Editing an antibody Fv against a RimM PRC barrel protein

The target was the ribosome maturation factor RimM PRC barrel domain-containing protein from unclassified Lachnospiraceae.

Target sequence, possibly a single domain: MIGMHVFTEDGTEFGTLRDVLETGANDVYIIDTTDGKEVLVPAIKQCILNVDIEEQKMTIHLLEGLV

Starting Fv, numbered sequentially along each chain: VH: EVQLVQSGAEVKKPGSSVKVSCKASGYTGTILIIHWVRQAPGQSLEWIGYILLNYDREDYNQKFKNRATLTVDNPTNTAYMELSSLRSEDTAFYYCVNFIKDDDYWGQGTLVTVSS VL: DIQLTQSPSTLSASVGDRVTITCRASESISEENYGFPTWFQQKPGKAPKLLMYAISNLASGVPSRFSGSGSGTEFTLTISSLQPDDFATYYCQQEELLLFSFGQGTKVEVK

Modelled complex:
Amino acid sequence: MIGMHVFTEDGTEFGTLRDVLETGANDVYIIDTTDGKEVLVPAIKQCILNVDIEEQKMTIHLLEGLV
Amino acid sequence: EVQLVQSGAEVKKPGSSVKVSCKASGYTGTILIIHWVRQAPGQSLEWIGYILLNYDREDYNQKFKNRATLTVDNPTNTAYMELSSLRSEDTAFYYCVNFIKDDDYWGQGTLVTVSS
Amino acid sequence: DIQLTQSPSTLSASVGDRVTITCRASESISEENYGFPTWFQQKPGKAPKLLMYAISNLASGVPSRFSGSGSGTEFTLTISSLQPDDFATYYCQQEELLLFSFGQGTKVEVK
Repeated sequence: MIGMHVFTEDGTEFGTLRDVLETGANDVYIIDTTDGKEVLVPAIKQCILNVDIEEQKMTIHLLEGLV
Repeated sequence: EVQLVQSGAEVKKPGSSVKVSCKASGYTGTILIIHWVRQAPGQSLEWIGYILLNYDREDYNQKFKNRATLTVDNPTNTAYMELSSLRSEDTAFYYCVNFIKDDDYWGQGTLVTVSS
Repeated sequence: DIQLTQSPSTLSASVGDRVTITCRASESISEENYGFPTWFQQKPGKAPKLLMYAISNLASGVPSRFSGSGSGTEFTLTISSLQPDDFATYYCQQEELLLFSFGQGTKVEVK
């Protein structure tokens, strides 16, 4: 999963999955954004819309306050 | 298996600061999340904030944001919690803790006593 | 942020009793939201210990007399037959993107 290309639901490239934090409730994805920033996204159904292992692509929905 | 070892008990005067350390070992990977939680004697658990070892990220409970500072020394795998402008209601056991799915790893706790 | 309120604050019970503790959230919690409530057990003079995670899953080493359920705004912890080791304070907790909230606790004490 690390290195996976991350897109927002409109198809825009958002960044690359850098790492996964294990937590008590859910995993948290650390994403290096295309503009050089860092965003944490919870690995929940509301945020992780699709993961394509063969294409190494992830589609996410950004909740208010994550960006 | 993650192990968290904290610094010893402290007695402080009102208005001073305290810095509690938490040394981590036994974890795999490069990034470890450390939460800080306190509990005054006979009171509920209270979350202070988190910090990541080997990553430049921390965040705080808004209640503590103006007085708490979380830092790390990555070469020694040590996290620090500093609380300033101490008052008697800050007397509590302070814990560092890491949670991974169906397990939790708590430091042994550090009693901070604030009295004149 | 989600606030958690537990009831009762104190519960007197005897060995063998069925015990139910309630945690109410200020907002509805679902699998589409940030993580589901977690339960901790704490005995006097000890650090808290994870008891249940994601509503109904037992933590490592927790006996099967503990169970959890709930949805929406109301979540429960049940001890089917209270044992001497179960007299303790219980906390519900919720995580919202690494931000923790704790309930105020429920003390289960000897009747």

All structures and binding outcomes here are predictions from a modelled interface, and none was measured.

The first variant, VL E95Q/L98N, decreased predicted affinity relative to the starting design. In CDR-L3, VL Glu95 had hydrogen-bonded to target Thr23 and the backbone of Ala25, while VL Leu98 lay against target Thr23 and Val28. The variant could not be placed reliably, so its contacts were unknown. A polar amide probably suited Val28 less than leucine did, though the lost charge may also have mattered. The starting design remained the current lead.

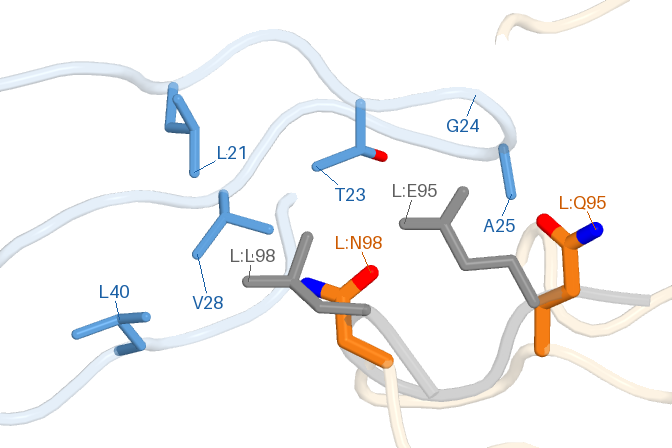
VL E95Q/L98N near target Thr23, Ala25 and Val28, with old side chains in gray, new ones in orange and target residues in blue. In every panel, a dashed line is a polar contact in that particular model; a bond that most other predictions lack is treated as absent in the text.

VL E31Y/Y34M left predicted affinity about the same and was not kept. In CDR-L1, VL Glu31 had made no consistent contact, whereas VL Tyr34 had covered the hydrophobic target residues Pro42, Ile44 and Leu63. The ring seemed replaceable, but the new pose was too uncertain to show whether methionine took over its role.

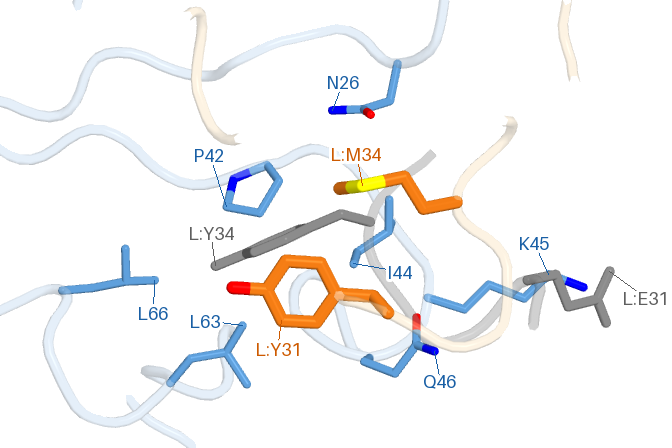
VL E31Y/Y34M with target Pro42, Ile44 and Leu63.

VH Y55F/F99G was predicted to be harmless, with no gain to carry forward. In CDR-H2, VH Phe55 kept the tyrosine's packing against target Arg18, Ile30 and Glu38 but lost its hydrogen bonds to Arg18 and Glu38, suggesting that the hydroxyl added little. In CDR-H3, VH Gly99 only grazed the target's Glu22 to Gly24 loop, as phenylalanine had. A backbone hydrogen bond between VH Lys101 and target Thr23 also disappeared.

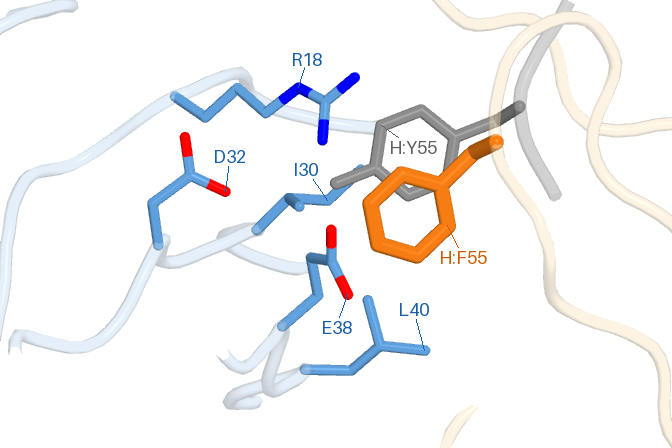
VH Y55F beside target Arg18, Ile30 and Glu38.

With VL E32Y/N33Q, the modelled interaction held steady, and the current lead stayed. VL Tyr32 in CDR-L1 reached target Leu63, where glutamate had only brushed Gln46, and VL residue 33 remained peripheral. Meanwhile VL Glu95 lost its hydrogen bond to target Thr23 and its packing against Ala25, so gains and losses may have cancelled.

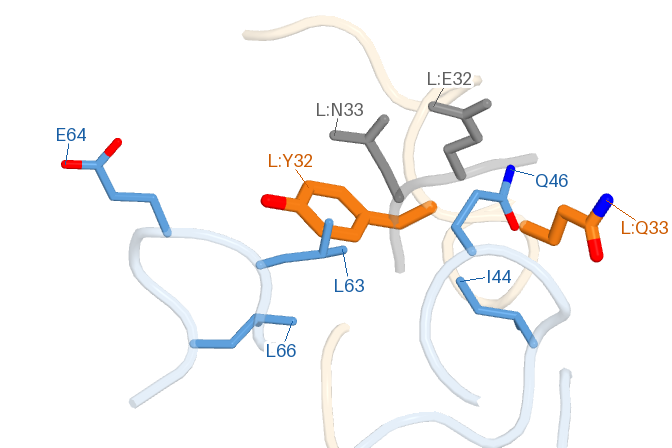
VL E32Y/N33Q near target Ile44, Gln46 and Leu63, with the old binder laid onto the new pose.

VL N33K/Y53F made no appreciable difference to predicted affinity and was set aside. VL Asn33 had been in marginal contact with target Ile44, as had the framework residue VL Tyr53 with target Gly24. No dependable pose emerged, but neither position appeared to have much to lose.

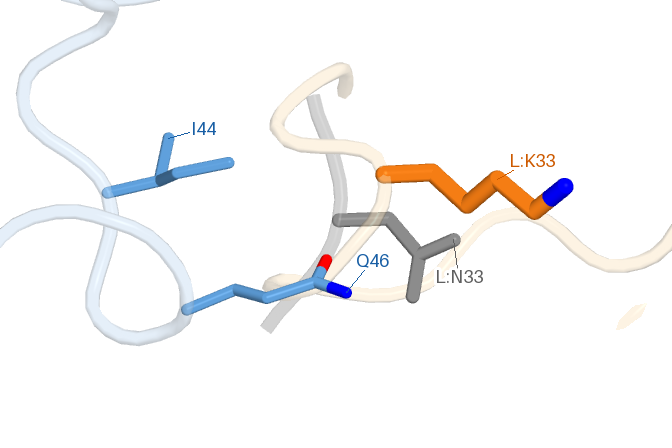
VL N33K near target Ile44 and Gln46, with the variant laid onto the earlier design's pose.

VH I31S/Y55V increased predicted affinity and became the current lead. In CDR-H1, VH Ile31 had rested on target Asp19 and Leu21, which serine only skimmed. VH Val55 retained contact with target Ile30 and Glu38 but gave up Arg18 and the tyrosine's hydrogen bonds. The gain in contacts came at unedited VH Thr30, which now hydrogen-bonded to target Asp19 through both backbone and side chain. The smaller residues may have let CDR-H1 settle against that carboxylate, outweighing some lost VL contacts, although neither edit was tested alone.

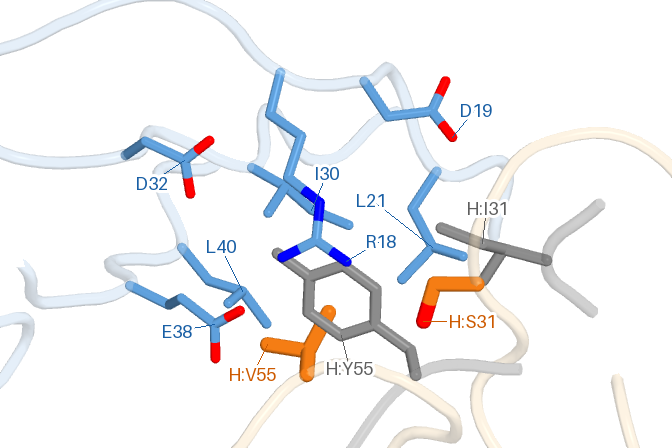
VH I31S/Y55V with target Arg18, Asp19, Leu21, Ile30 and Glu38.

Pairing VH L52S with VL N33Y weakened the modelled interaction. VH Leu52 in CDR-H2 had lain against target Leu21 and Leu40, while VL Asn33 sat at the fringe near target Ile44 and Gln46. The variant's placement was uncertain, but a small polar serine would plausibly cover those leucines poorly.

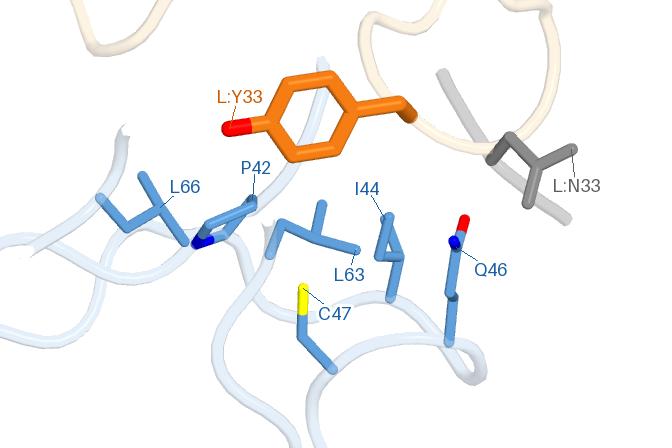
VL N33Y near target Pro42, Ile44 and Gln46.

VH L52K with VL N33T was expected to reduce affinity sharply. These edits affected the same contacts and again gave no trustworthy pose. Placing a charged lysine against target Leu21 and Leu40 was a likely cost, since burying a charge strips away its water, but the VL edit could not be excluded.

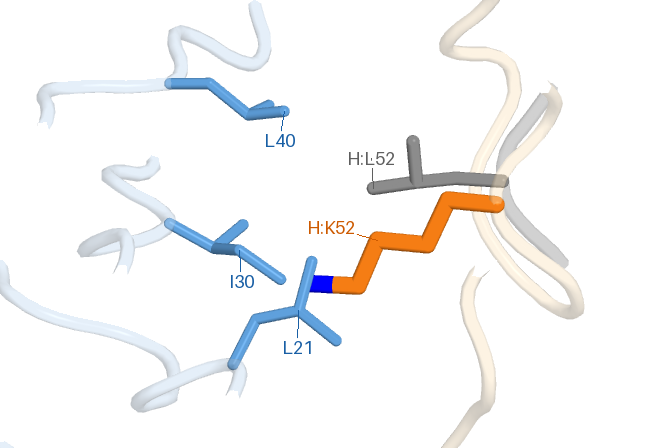
VH L52K near target Leu21, Ile30 and Leu40, with the variant laid onto the earlier design's pose.

Predicted affinity fell with VH L52M/F99S. VH Met52 still reached target Leu21 but no longer Leu40, and VH Ser99 turned a glancing contact into a backbone hydrogen bond with target Gly24. Packing was also lost between VH Thr30 and target Asp19, and between VH Val55 and target Glu38. A looser fit across the target's strands may have outweighed the new bond.

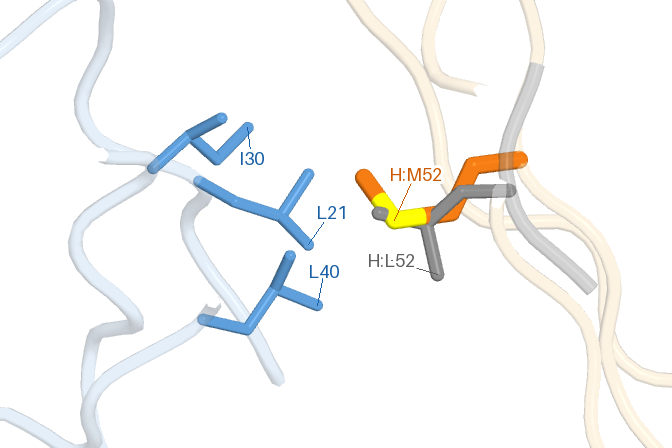
VH L52M beside target Leu21, Ile30 and Leu40.

VH I33P/L52V strengthened the modelled interaction, and both edits joined the current lead. VH Pro33 in CDR-H1 gave up the isoleucine's contact with target Leu21 and only brushed Glu22, while VH Val52 kept target Leu21 but lost Leu40. The binder shifted, bringing VH Val55 onto target Asp19 and Leu21 and giving the VH Asp56 backbone a hydrogen bond to target Arg18, as VH Thr30 left Asp19. Because the methionine variant had also lost Leu40, that contact alone could not explain either outcome. The benefit more likely came from the new seating, perhaps allowed by a rigid proline and a compact valine together.

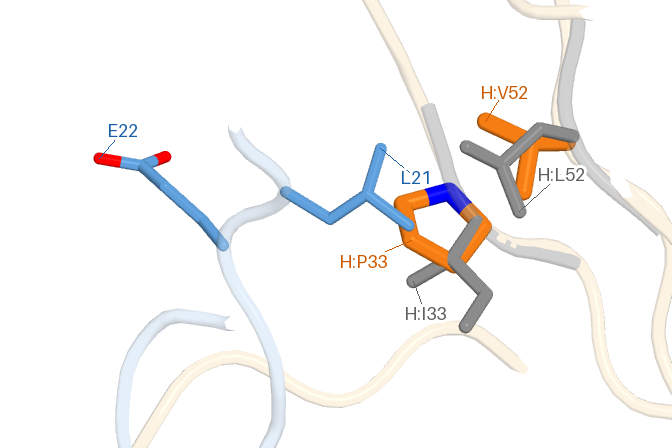
VH I33P/L52V near target Leu21 and Glu22, with the old binder laid onto the new pose.

VH V52I/R57G was predicted to be very harmful. VH Arg57 in CDR-H2 had stretched across target Ile30, Glu38 and Leu40 and formed a salt bridge with Glu38, none of which glycine preserved. VH Ile52 met target Leu40 instead of Leu21, and the recently gained contacts of VH Val55 and Asp56 vanished. CDR-H1 regained contacts with target Asp19 and Leu21, evidently without compensating. Losing arginine's combination of charge and long nonpolar stem seemed the likeliest cause, though the larger residue at VH 52 may have contributed.

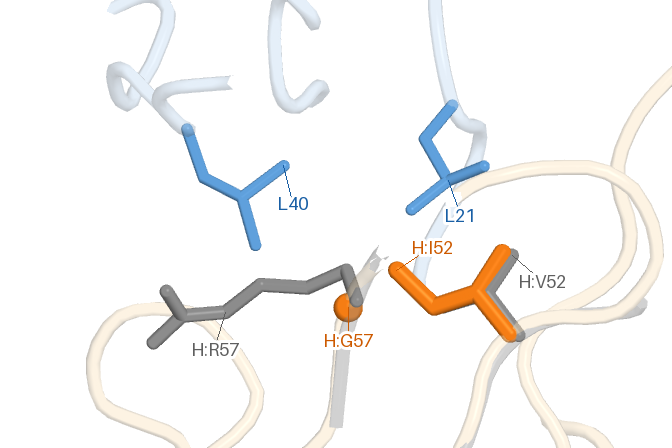
VH V52I/R57G near target Leu21 and Leu40, with the old binder laid onto the new pose.

Combining VH V55G with VL L97R greatly decreased predicted affinity. VH Val55 had covered target Asp19 and Leu21, and VL Leu97 in CDR-L3 had occupied the hydrophobic patch of target Val28, Leu40 and Pro42. The new contacts could not be established. Either edit could have been costly, as glycine removed a packing side chain and arginine brought charge to a nonpolar surface.

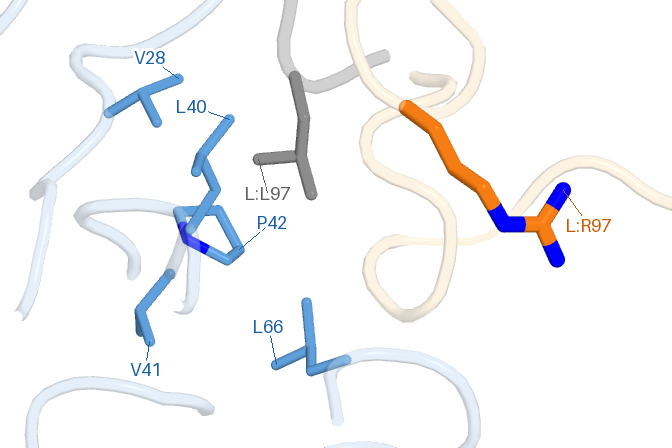
VL L97R with target Val28, Leu40 and Pro42.

The modelled interaction became much weaker with VH F99W plus VL L98G. The VH Phe99 backbone had been hydrogen-bonded to that of target Gly24, and VL Leu98 had sat against target Thr23 and Val28. With no reliable pose, both crowding by tryptophan and a gap left by glycine remained possible. As in the first variant, removal of VL Leu98 accompanied a predicted loss.

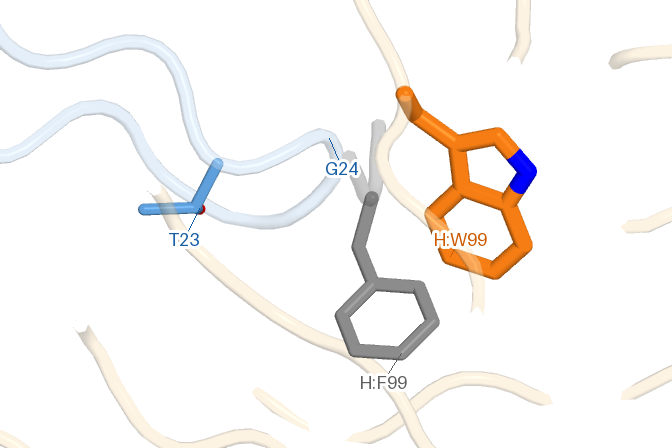
VH F99W beside target Thr23 and Gly24.

VH D56S/I100Y was expected to reduce affinity. VH Ser56 preserved the backbone hydrogen bond to target Arg18, and VH Tyr100 in CDR-H3 leaned on target Glu22, which isoleucine had only grazed. VL Glu95 regained its hydrogen bond to target Thr23, while VL Glu32 lost its packing against target Gln46. These contacts did not clearly explain the decline.

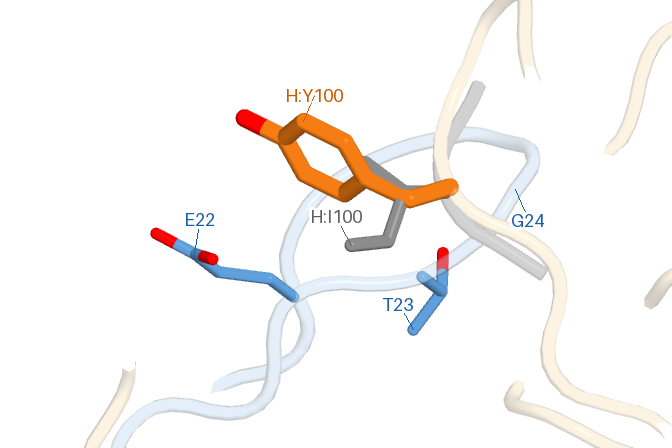
VH I100Y beside target Glu22, Thr23 and Gly24.

VH T30R/F99L was expected to enhance affinity and became the current lead. VH Thr30 had lacked a stable partner since the shift, and arginine now formed a salt bridge with target Asp19, presumably helped by its longer reach. VH Leu99 kept the backbone hydrogen bond to target Gly24 and also nestled against that residue, whose lack of a side chain allows a close approach. Both edits added a contact, so the credit could not be divided.

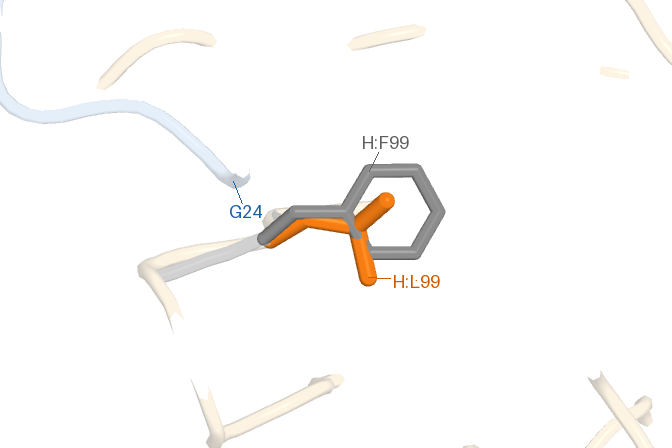
VH F99L next to target Gly24.

VL Y34G/E96N was predicted to be neutral and was not retained. VL Tyr34 had by now been resting on target Asn26 and Pro42, and glycine kept only a faint contact with Asn26. VL residue 96 in CDR-L3 had no lasting contact in either form. New packing between VL Glu31 and target Ile44 may have offset the missing ring.

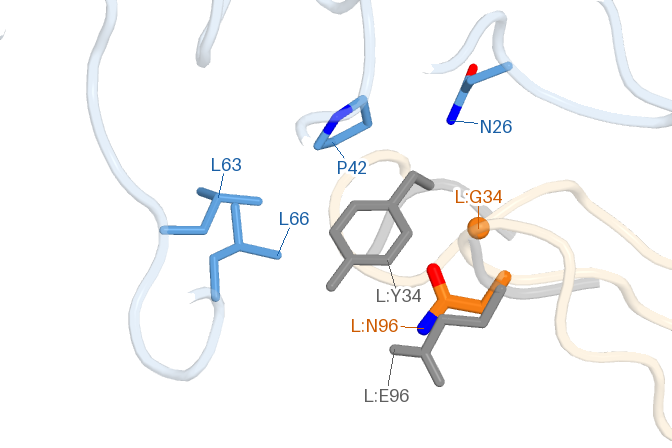
VL Y34G/E96N with target Asn26, Pro42, Leu63 and Leu66.

VH I100V with VL N33Y left predicted affinity essentially unchanged, so the current lead stood. VH Val100 met target Glu22 as isoleucine had, consistent with their similar branched shapes. VL Tyr33 only skimmed target Asn26 and Pro42, where asparagine had made no regular contact. Its apparent tolerance here hinted that VH L52S had driven the loss in their earlier pairing, although the background differed.

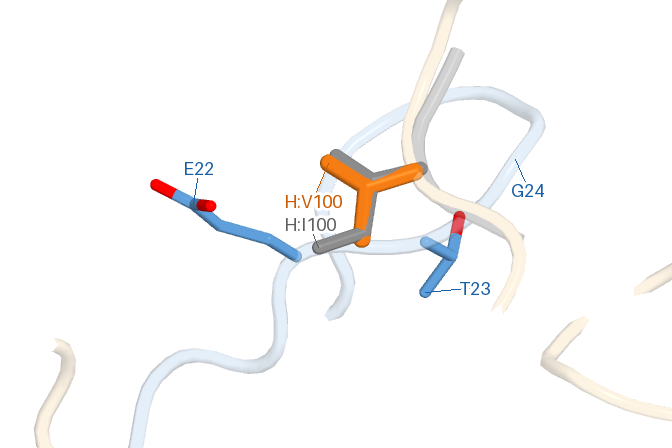
VH I100V beside target Glu22, Thr23 and Gly24.

The best design overall carried VH T30R/I31S/I33P/L52V/Y55V/F99L with an unchanged VL. Its predicted affinity was far higher than that of the start, and its interface was modelled with moderate confidence.

Final Fv: VH: EVQLVQSGAEVKKPGSSVKVSCKASGYTGRSLPIHWVRQAPGQSLEWIGYIVLNVDREDYNQKFKNRATLTVDNPTNTAYMELSSLRSEDTAFYYCVNLIKDDDYWGQGTLVTVSS VL: DIQLTQSPSTLSASVGDRVTITCRASESISEENYGFPTWFQQKPGKAPKLLMYAISNLASGVPSRFSGSGSGTEFTLTISSLQPDDFATYYCQQEELLLFSFGQGTKVEVK

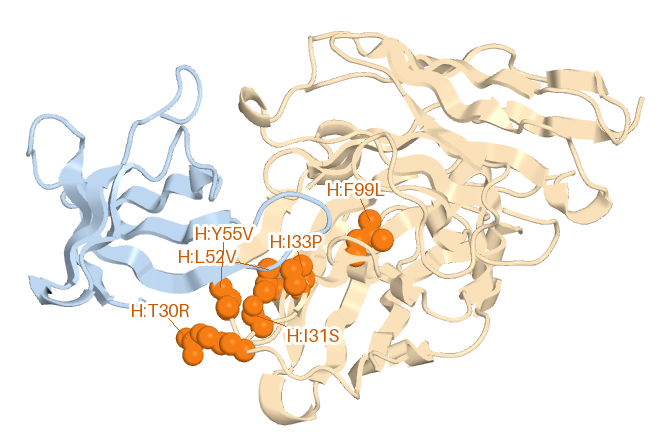
The final complex, with the target in pale blue, the binder in pale orange and side chains that differ from the start as orange spheres.

Taken together, the predictions favored aliphatic side chains over the target's hydrophobic strands, with arginines reaching the neighboring acids. VH Val52 and Val55 covered target Leu21, while VL Leu97 and Leu98 between them covered target Thr23, Val28, Leu40 and Pro42. VH Arg30 paired with target Asp19, and VH Arg57 paired with target Glu38 while lying across Ile30 and Leu40.

The favored design also used backbone hydrogen bonds, from VH Asp56 to target Arg18 and from VH Leu99 and Lys101 to target Gly24 and Thr23, respectively. Along that target loop, VL Glu95 bonded to the Gly24 backbone, VL Phe36 rested on Ala25, and either isoleucine or valine at VH 100 suited Glu22. VL positions 31 to 34 accepted varied side chains without a predicted gain.

The predictions disfavored variants with a polar or charged residue at VH 52, VL 97 or VL 98, glycine at VH 55, VH 57 or VL 98, or a larger aromatic at VH 99 or VH 100. Hydrophobicity at VH 52 was no guarantee either, since the methionine and isoleucine variants also lost predicted affinity. Every variant carried two edits, so these preferences for individual positions remained inferences.